# Antibody substitutions against an acyl carrier protein

The target was an acyl carrier protein from Bacillota: MNEVKEKIRQFLSRFFYSNDIQDDDNILEMDTVNSLFTMQLLMFLESEFKFQVSNEDIDLENFKSINAIVNYLRKKGVS

The starting Fv, numbered sequentially along each chain, was: VH: EVKLQESGGGLVQPGGSLKLSCATSGFTIRKYDMYWVRQTPEKRLEWVAYINAFSSRTYYPDTVKGRFTISRDNAKNTLYLQMSRLKSEDTAMYYCARFDIISGMTYWGQGTTVTVSS VL: DIVLTQSPSSLSASLGDTITITCHASQNDNSFLSWYQQKPGNIPKLLIYKASSLQTGVPSRFSGSGSGTGFTLTISSLQPEDIATYYCQQLGSNSVTFGGGTKLEIK

Backbone model:
Amino acid sequence: MNEVKEKIRQFLSRFFYSNDIQDDDNILEMDTVNSLFTMQLLMFLESEFKFQVSNEDIDLENFKSINAIVNYLRKKGVS
Amino acid sequence: EVKLQESGGGLVQPGGSLKLSCATSGFTIRKYDMYWVRQTPEKRLEWVAYINAFSSRTYYPDTVKGRFTISRDNAKNTLYLQMSRLKSEDTAMYYCARFDIISGMTYWGQGTTVTVSS
Amino acid sequence: DIVLTQSPSSLSASLGDTITITCHASQNDNSFLSWYQQKPGNIPKLLIYKASSLQTGVPSRFSGSGSGTGFTLTISSLQPEDIATYYCQQLGSNSVTFGGGTKLEIK
């Protein structure tokens, strides 16, 4: 679980000046975020954790924070 | 069923203002990034406005920045484009589009025509 | 700013032909490239996203390829309903850019 969060934090560090992002911070509300960031996040998750997002999973609530992403990955059986 | 329908287009003189609406149904607009895209009489497609789902962040190309404002009313499930200081170059069919995190701009409305002419 | 140069601007082909349309980006922005079809009188329809992923309901005779700055849409076994203008589109960091379009005619 800490390993999964660390991989997510490493990805996020490419987009944010501060690495002080809390696990429940809404990363999709941050000023530098746009549609490209969201698609790149999705591609990162699919590649790193070897699964495919389905149409039933299209809900930005699943990806709005580190904790949300971890819970989503757990539901998909990847962590 | 996802549906988007634009309205509010028409004929306007240069320097004028117009507000477009995009009524949506079959989804909750507050959960999606939304776009306005226009198609010129020469059939070129041009992005004109973006609004973020969560933070009301907005972006515009330089061609319309400062003249166009995208907004939404989540209670009415409606997207807006306020256009001011209109130019003849703004003549186009205006579409709203929903951004899907997997595939991008998958759902488009039928469009509303704006004609800027003296 | 990314400039998408789409070629050819128009193309005439026969039923059953295989054709290709190219899209060149002025810089590699690690962005997503999509292909759209617009039939006469209709709104644009998404065909391909992420350069090579086929949108649901799109016939398999449509395919996309490429990465970086060079991208190709291939249409095989041309059908009468493929008469349309085709556009590439790149989603960039703070922008969305469309190619100039390719008008396909079937003789």

All structures and binding effects described here were computed, not measured.

## Candidate 1

Histidine went in place of VH Phe54, which lay against target Leu28 and Glu29, and tyrosine in place of VL Asn30, which grazed target Leu36. The pair was predicted to bind worse than the starting design. No reliable complex emerged. Histidine may have covered Leu28 less well, but either substitution could have been responsible.

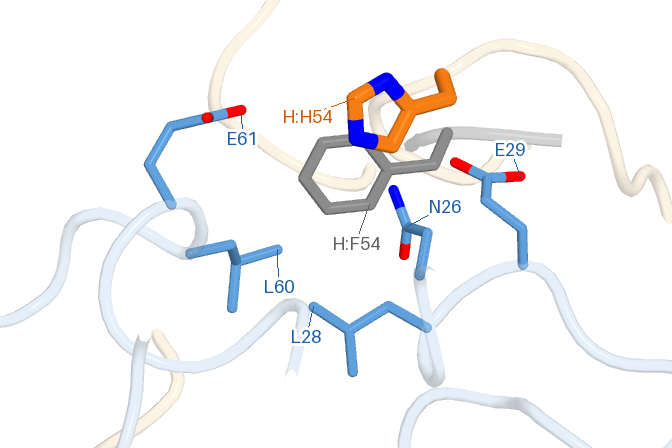
Histidine in place of VH Phe54 near target Leu28 and Glu29, with the old side chain gray, the new one orange and target residues blue. Here and below, any dashes link polar atoms that lie close in one sampled model; the text goes by what most predictions agree on, which may be fewer bonds.

## Candidate 2

VH Asp33 hydrogen-bonded to target Ser35, while VH Phe99 rested on Ser35 and Met39. With isoleucine in place of Asp33 and tryptophan in place of Phe99, the design ranked far lower. Its placement was uncertain. Isoleucine's side chain cannot accept a hydrogen bond, and tryptophan may have crowded the site.

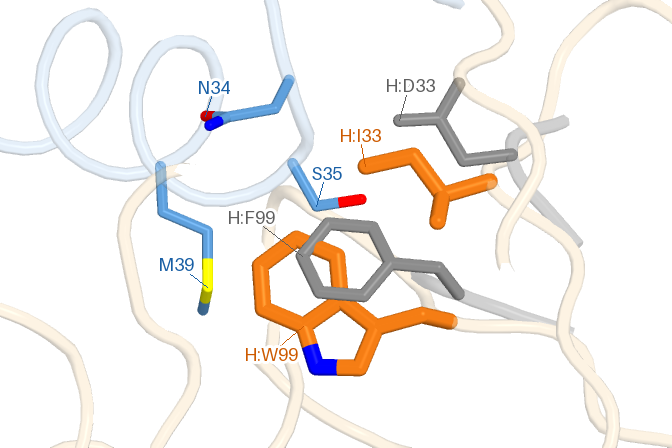
Isoleucine in place of VH Asp33 and tryptophan in place of VH Phe99, overlaid on the earlier pose near target Ser35 and Met39.

## Candidate 3

This candidate had leucine in place of VH Gly104, which brushed target Met39, and aspartate in place of VL Gly92, which brushed target Asn34 and Leu36. It ranked about level and was not kept. Leu104 still only skimmed Met39, and Asp92 found no lasting partner. VH Tyr50 took over from VH Tyr35 in bonding to target Ser35, and some CDR-H3 packing was lost. Both glycines appeared replaceable.

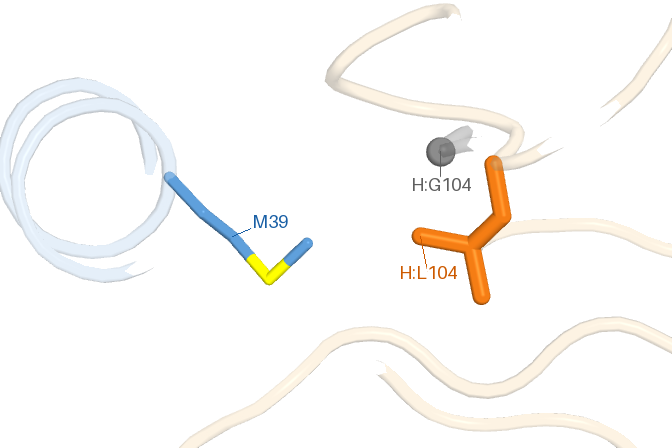
Leucine in place of VH Gly104 beside target Met39.

## Candidate 4

Arginine went in place of both VL Ser31, which had no regular target contact, and VL Phe32, which covered target Met39, Gln40 and Met43. The candidate underperformed badly in silico. It could not be positioned reliably. Putting charge where a ring had covered methionines was a plausible cause.

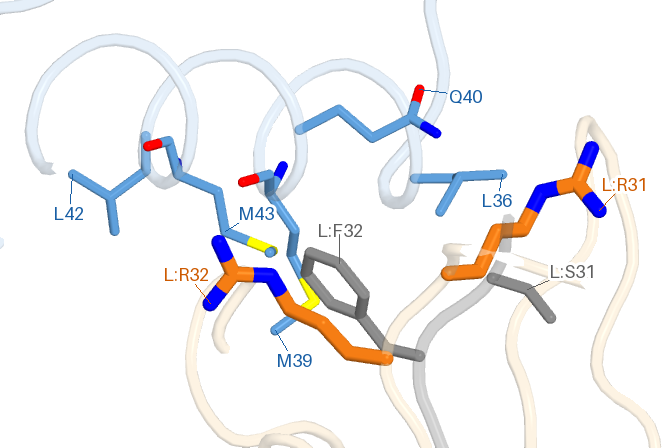
Arginines in place of VL Ser31 and Phe32, overlaid on the earlier pose near target Met39, Gln40 and Met43.

## Candidate 5

Alanine was put in place of VH Ser55, which had no stable contact, and glutamine in place of VH Phe99, the ring against target Ser35 and Met39. Together they were predicted to weaken binding greatly. No dependable structure resulted, though a polar amide would probably suit Met39 less than a phenyl ring.

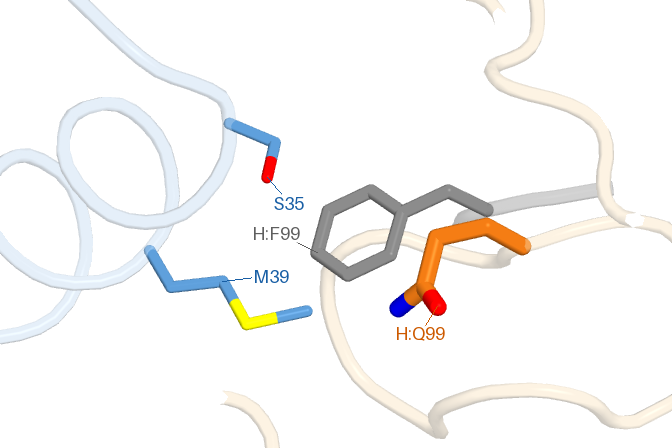
Glutamine in place of VH Phe99 near target Ser35 and Met39.

## Candidate 6

Here methionine stood in place of VH Tyr35, which touched and hydrogen-bonded to target Ser35, and tyrosine in place of VH Gly104, at the edge of target Met39. The design ranked far lower. Its binding mode was unresolved. Losing the Tyr35 hydroxyl and ring may have mattered, as may fitting a ring at 104, although leucine had been tolerated there.

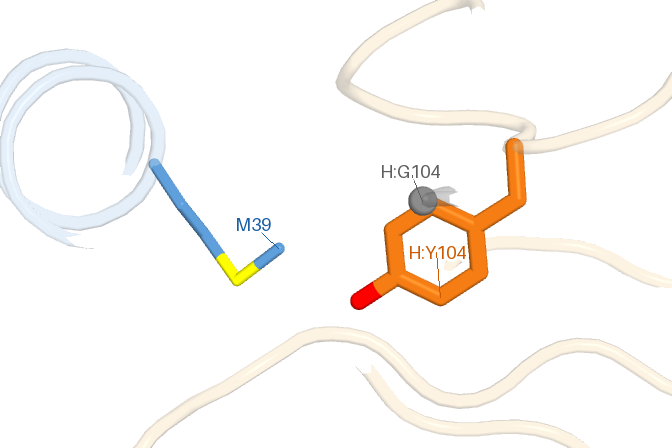
Tyrosine in place of VH Gly104 beside target Met39.

## Candidate 7

VH Arg57 leaned on target Asp31, and VL Leu91 on target Ser35 and Leu36. With asparagine in place of Arg57 and isoleucine in place of Leu91, the candidate was predicted to bind better and became the best design so far. Asn57 kept the Asp31 contact and added a hydrogen bond to its backbone, while Ile91 retained only Leu36. A short amide may have suited this target loop, though the substitutions' shares could not be separated.

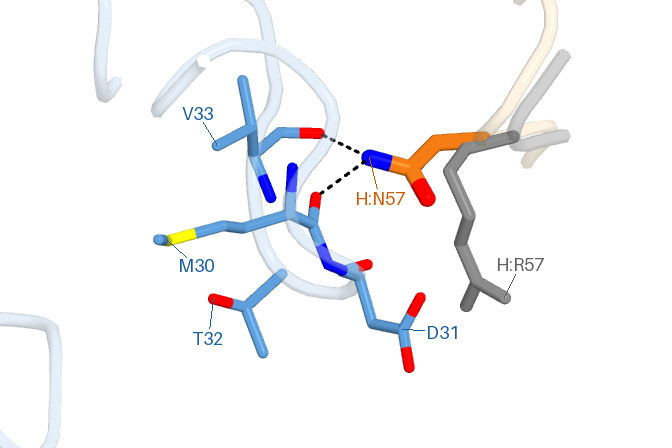
Asparagine in place of VH Arg57 beside the target loop from Met30 to Val33.

## Candidate 8

Alanine went in place of VH Ser56 and arginine in place of VL Ser31; neither serine had engaged the target consistently. Predicted binding was essentially unchanged, and neither substitution was kept. Ala56 stayed uninvolved, while Arg31 reached target Met43. Its tolerance here pointed to the loss of VL Phe32 as the likelier problem in candidate 4.

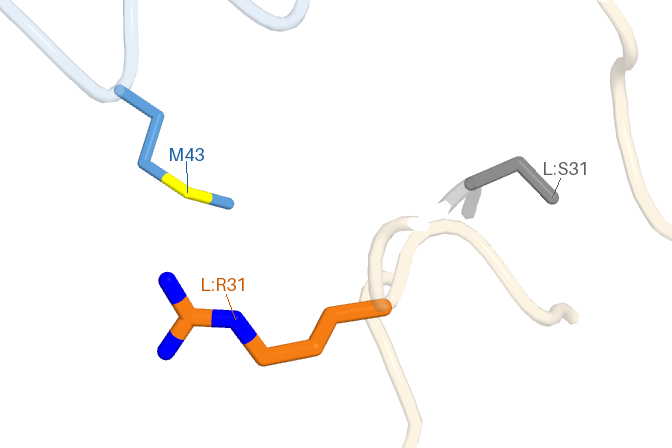
Arginine in place of VL Ser31 near target Met43, with the old binder overlaid on the new pose.

## Candidate 9

The substitutions were threonine in place of VH Phe99, against target Ser35 and Met39, and asparagine in place of VL Gly92, just touching target Leu36. The result underperformed by a wide margin in silico. No trustworthy complex formed. Since position 92 had accepted aspartate, suspicion fell on Phe99, whose larger, polar and smaller replacements had all accompanied steep declines.

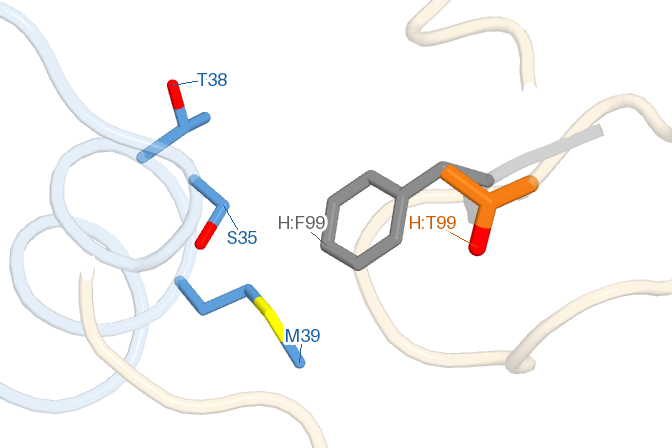
Threonine in place of VH Phe99 near target Ser35, Thr38 and Met39.

## Candidate 10

Valine went in place of VH Ile101, which sat among target Leu42, Ile58, Leu60 and Phe63, and aspartate in place of VL Ser31, which lacked a steady partner. This outperformed the best design so far in silico, and both were carried forward. Val101 kept Leu42, Ile58 and Leu60, left Phe63, and gained Thr38 and Met39. It apparently still suited this hydrophobic pocket. Asp31 made no lasting contact, but an indirect contribution remained possible.

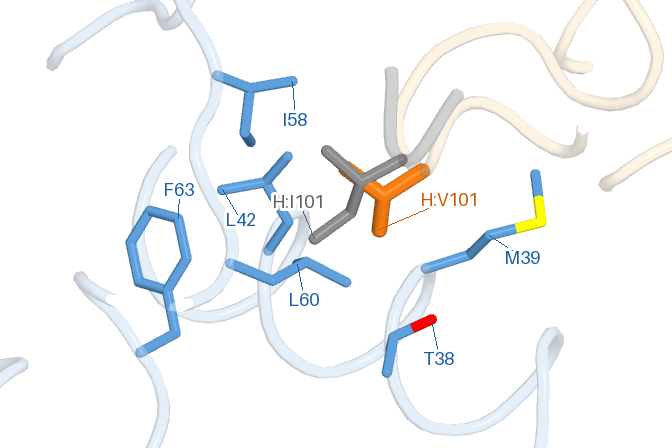
Valine in place of VH Ile101 among target Thr38, Met39, Leu42, Ile58, Leu60 and Phe63.

## Candidate 11

VH Tyr35 hydrogen-bonded to target Ser35, and VH Phe54 now lay across target Leu28, Glu29 and Leu60. Serine in place of Tyr35, with methionine in place of Phe54, was predicted to bind far worse. The arrangement of the complex was uncertain. Serine was probably too short to stand in for tyrosine, and flexible methionine may have covered the leucines poorly.

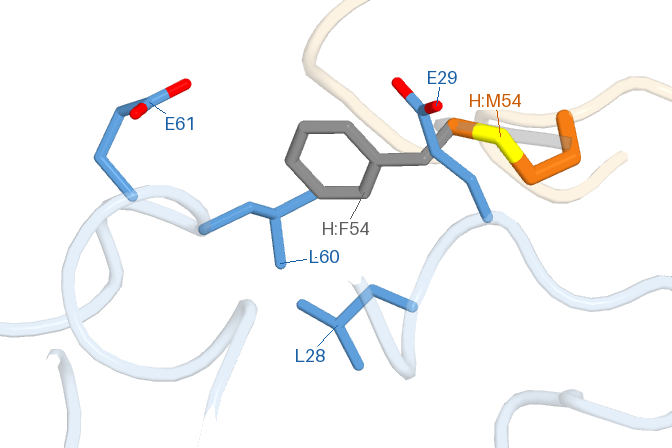
Methionine in place of VH Phe54 near target Leu28, Glu29 and Leu60.

## Candidate 12

Glycine was put in place of VH Ser103, which grazed target Asn55, and asparagine in place of VL Phe32, which spanned target Leu36, Met39, Gln40 and Met43. The candidate ranked much lower. Gly103 had no persistent contact, and Asn32 kept only Met39. A new salt bridge from VL Lys50 to target Glu46 apparently could not offset the lost aromatic coverage.

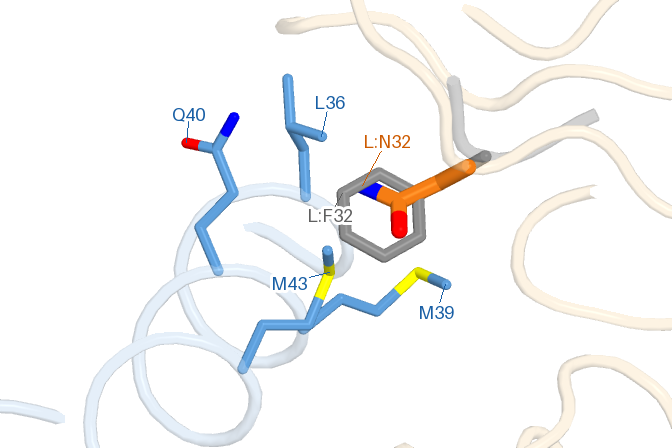
Asparagine in place of VL Phe32 facing target Leu36, Met39, Gln40 and Met43.

## Candidate 13

Tyrosine went in place of both VH Ser55, now touching target Glu29, and VL Ser93, whose backbone hydrogen-bonded to target Asn34. The pair was predicted to weaken binding sharply. Both contacts survived, but VH Phe54 lost target Leu28. The neighbouring Tyr55 may have displaced it, although the contacts explained little of so large a decline.

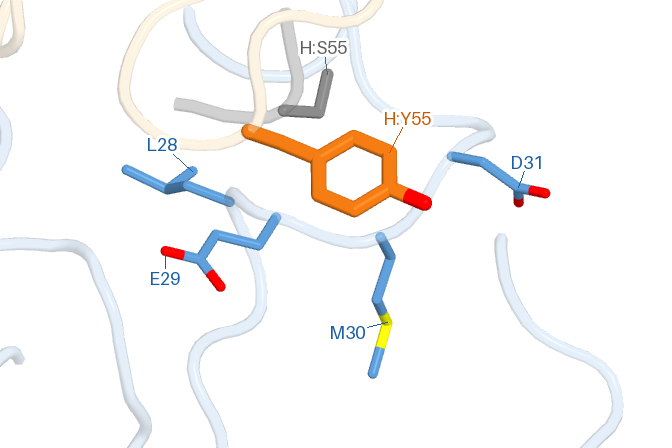
Tyrosine in place of VH Ser55 beside target Leu28 and Glu29.

## Candidate 14

This design had threonine in place of VH Ser55, against target Glu29, and leucine in place of VH Ile102, against target Val53, Ser54 and Ile58. It underperformed heavily in silico. Thr55 kept Glu29, and Leu102 traded Ser54 for Leu42. VH Tyr50 gained contact with target Ser35, and VL Lys50 paired with target Glu46. These contacts did not account for the outcome.

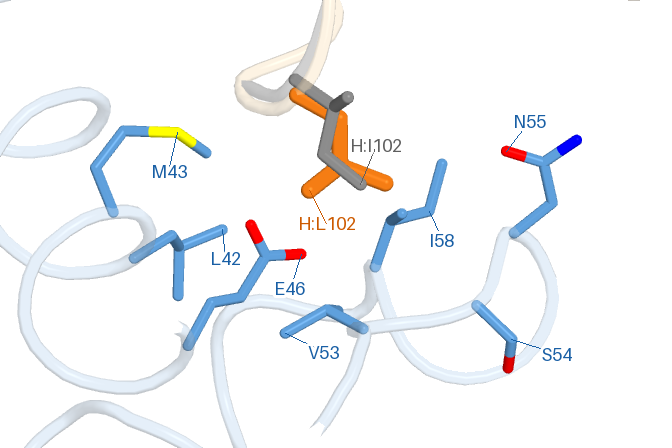
Leucine in place of VH Ile102 near target Leu42, Val53, Ser54 and Ile58.

## Candidate 15

Isoleucine went in place of VH Asn52, which skimmed target Leu28, Val33 and Asn34, and serine in place of VH Asp100, which had no regular contact. Predicted to bind far better, this became the best design so far.

Ile52 settled against Asn34, while Ser100 remained without a steady partner. VH Lys31 gained contact with target Asp59, a main-chain hydrogen bond with Leu60 and a salt bridge with Glu61, though VH Asn57 lost its bond to the target Asp31 backbone. Firmer packing at 52 may have helped, as may removing a negative charge near the acidic target stretch from Glu56 to Glu61. Neither substitution was tested alone.

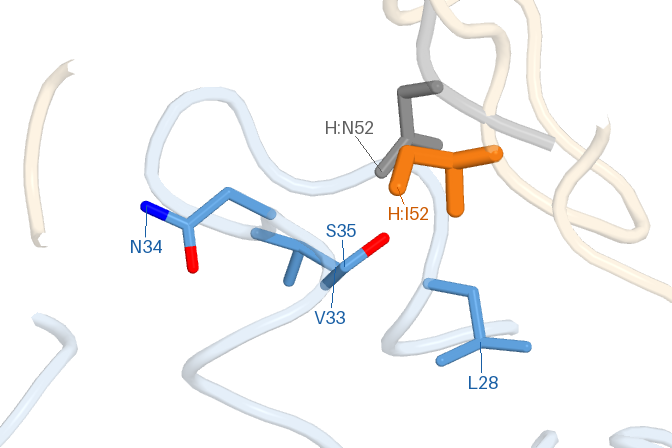
Isoleucine in place of VH Asn52 near target Leu28, Val33 and Asn34.

## Candidate 16

Two original residues returned: isoleucine in place of VH Val101, then touching target Thr38, Met39, Leu42, Ile58 and Phe63, and leucine in place of VL Ile91, on target Leu36 and Met39. The ranking hardly moved, so Val101 and Ile91 stayed. Ile101 contacted Leu42, Leu60 and Phe63, while Leu91 added Ser35. Both sites seemed to accept either aliphatic residue, cautioning against crediting them with the earlier gains.

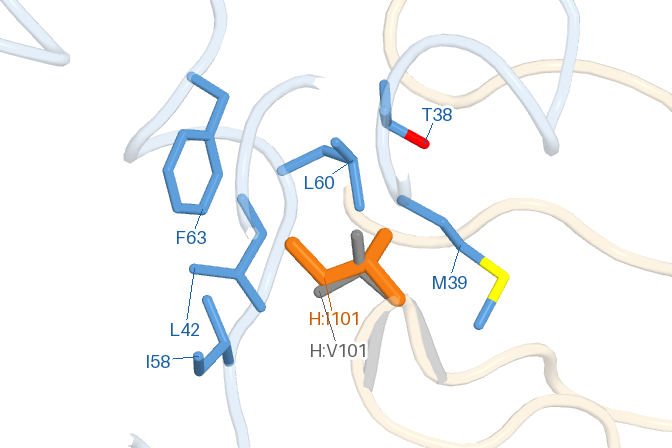
Isoleucine in place of VH Val101 among target Met39, Leu42, Ile58, Leu60 and Phe63.

## Candidate 17

Leucine again went in place of VL Ile91, on target Leu36 and Met39, now with tryptophan in place of VL Val96, which had no consistent contact. The design was predicted to bind much worse. Leu91 kept only Met39, and Trp96 gained no stable partner. VH Tyr32 and Tyr50 lost hydrogen bonds to target Asp57 and Ser35, respectively, and VH Val101 lost Leu42, although VH Lys31 gained a salt bridge to Asp59. Since Leu91 had been tolerated, the bulky tryptophan probably disturbed the surrounding loops.

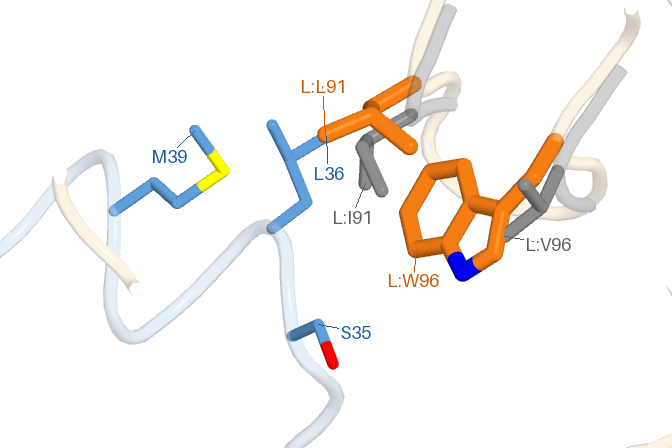
Leucine in place of VL Ile91 and tryptophan in place of VL Val96 near target Ser35, Leu36 and Met39.

## Candidate 18

Glutamine went in place of VH Ile52, against target Asn34, and serine in place of VL Phe32, across target Leu36, Met39, Gln40 and Met43. The candidate ranked far lower. It yielded no credible complex. Both substitutions made a hydrophobic contact polar, and either could have caused the decline.

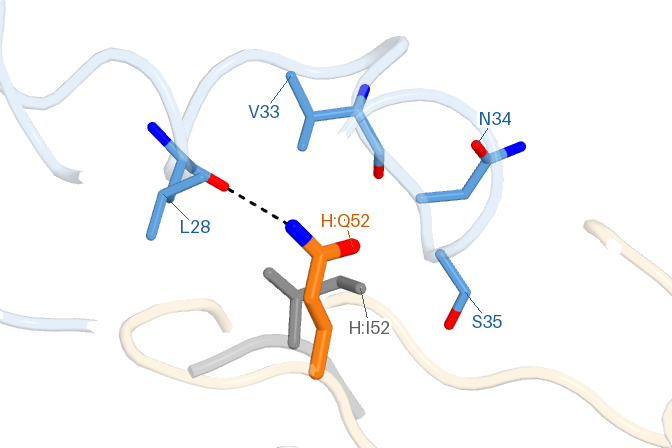
Glutamine in place of VH Ile52 near target Val33 and Asn34.

## What the predictions favored

Candidate 15 was the best overall, ranking far above the start with a confidently modelled interface. It carried VH Ile52, Asn57, Ser100 and Val101, and VL Asp31 and Ile91.

Its sequence was: VH: EVKLQESGGGLVQPGGSLKLSCATSGFTIRKYDMYWVRQTPEKRLEWVAYIIAFSSNTYYPDTVKGRFTISRDNAKNTLYLQMSRLKSEDTAMYYCARFSVISGMTYWGQGTTVTVSS VL: DIVLTQSPSSLSASLGDTITITCHASQNDNDFLSWYQQKPGNIPKLLIYKASSLQTGVPSRFSGSGSGTGFTLTISSLQPEDIATYYCQQIGSNSVTFGGGTKLEIK

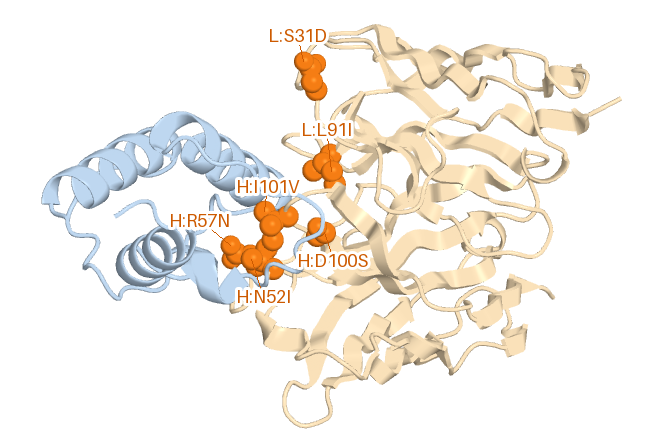
The whole final complex, with the target pale blue, the binder pale orange and side chains that differ from the start as orange spheres.

The predictions favored hydrophobic coverage of the target helix from Ser35 to Met43. Phenylalanines at VH 99 and VL 32 met Met39, with isoleucine or leucine at VL 91 against Leu36. Valine or isoleucine at VH 101 filled the pocket by target Leu42 and Phe63, VH Ile102 covered Val53 and Ile58, and VH Phe54 covered Leu28 and Leu60.

Polar partners surrounded this core. VH Asp33, Tyr35 and Tyr50 hydrogen-bonded to target Ser35, while VH Ile52 and the VL Ser93 backbone met Asn34. VH Ser55, Asn57 and Tyr59 bonded to the target backbone between Leu28 and Val33. Along the target's acidic stretch, VH Arg98 paired with Asp57 and VH Lys31 with Glu61, and the best design had a neutral residue at VH 100.

The predictions argued against replacing the three interface phenylalanines, VH Asp33, Tyr35, Ser55 or Ile102, and against bulk at VL 96. VL 31 appeared tolerant of either charge. Because substitutions always came in pairs, these preferences remained inferences, firmest at VH Phe99 and VL Phe32.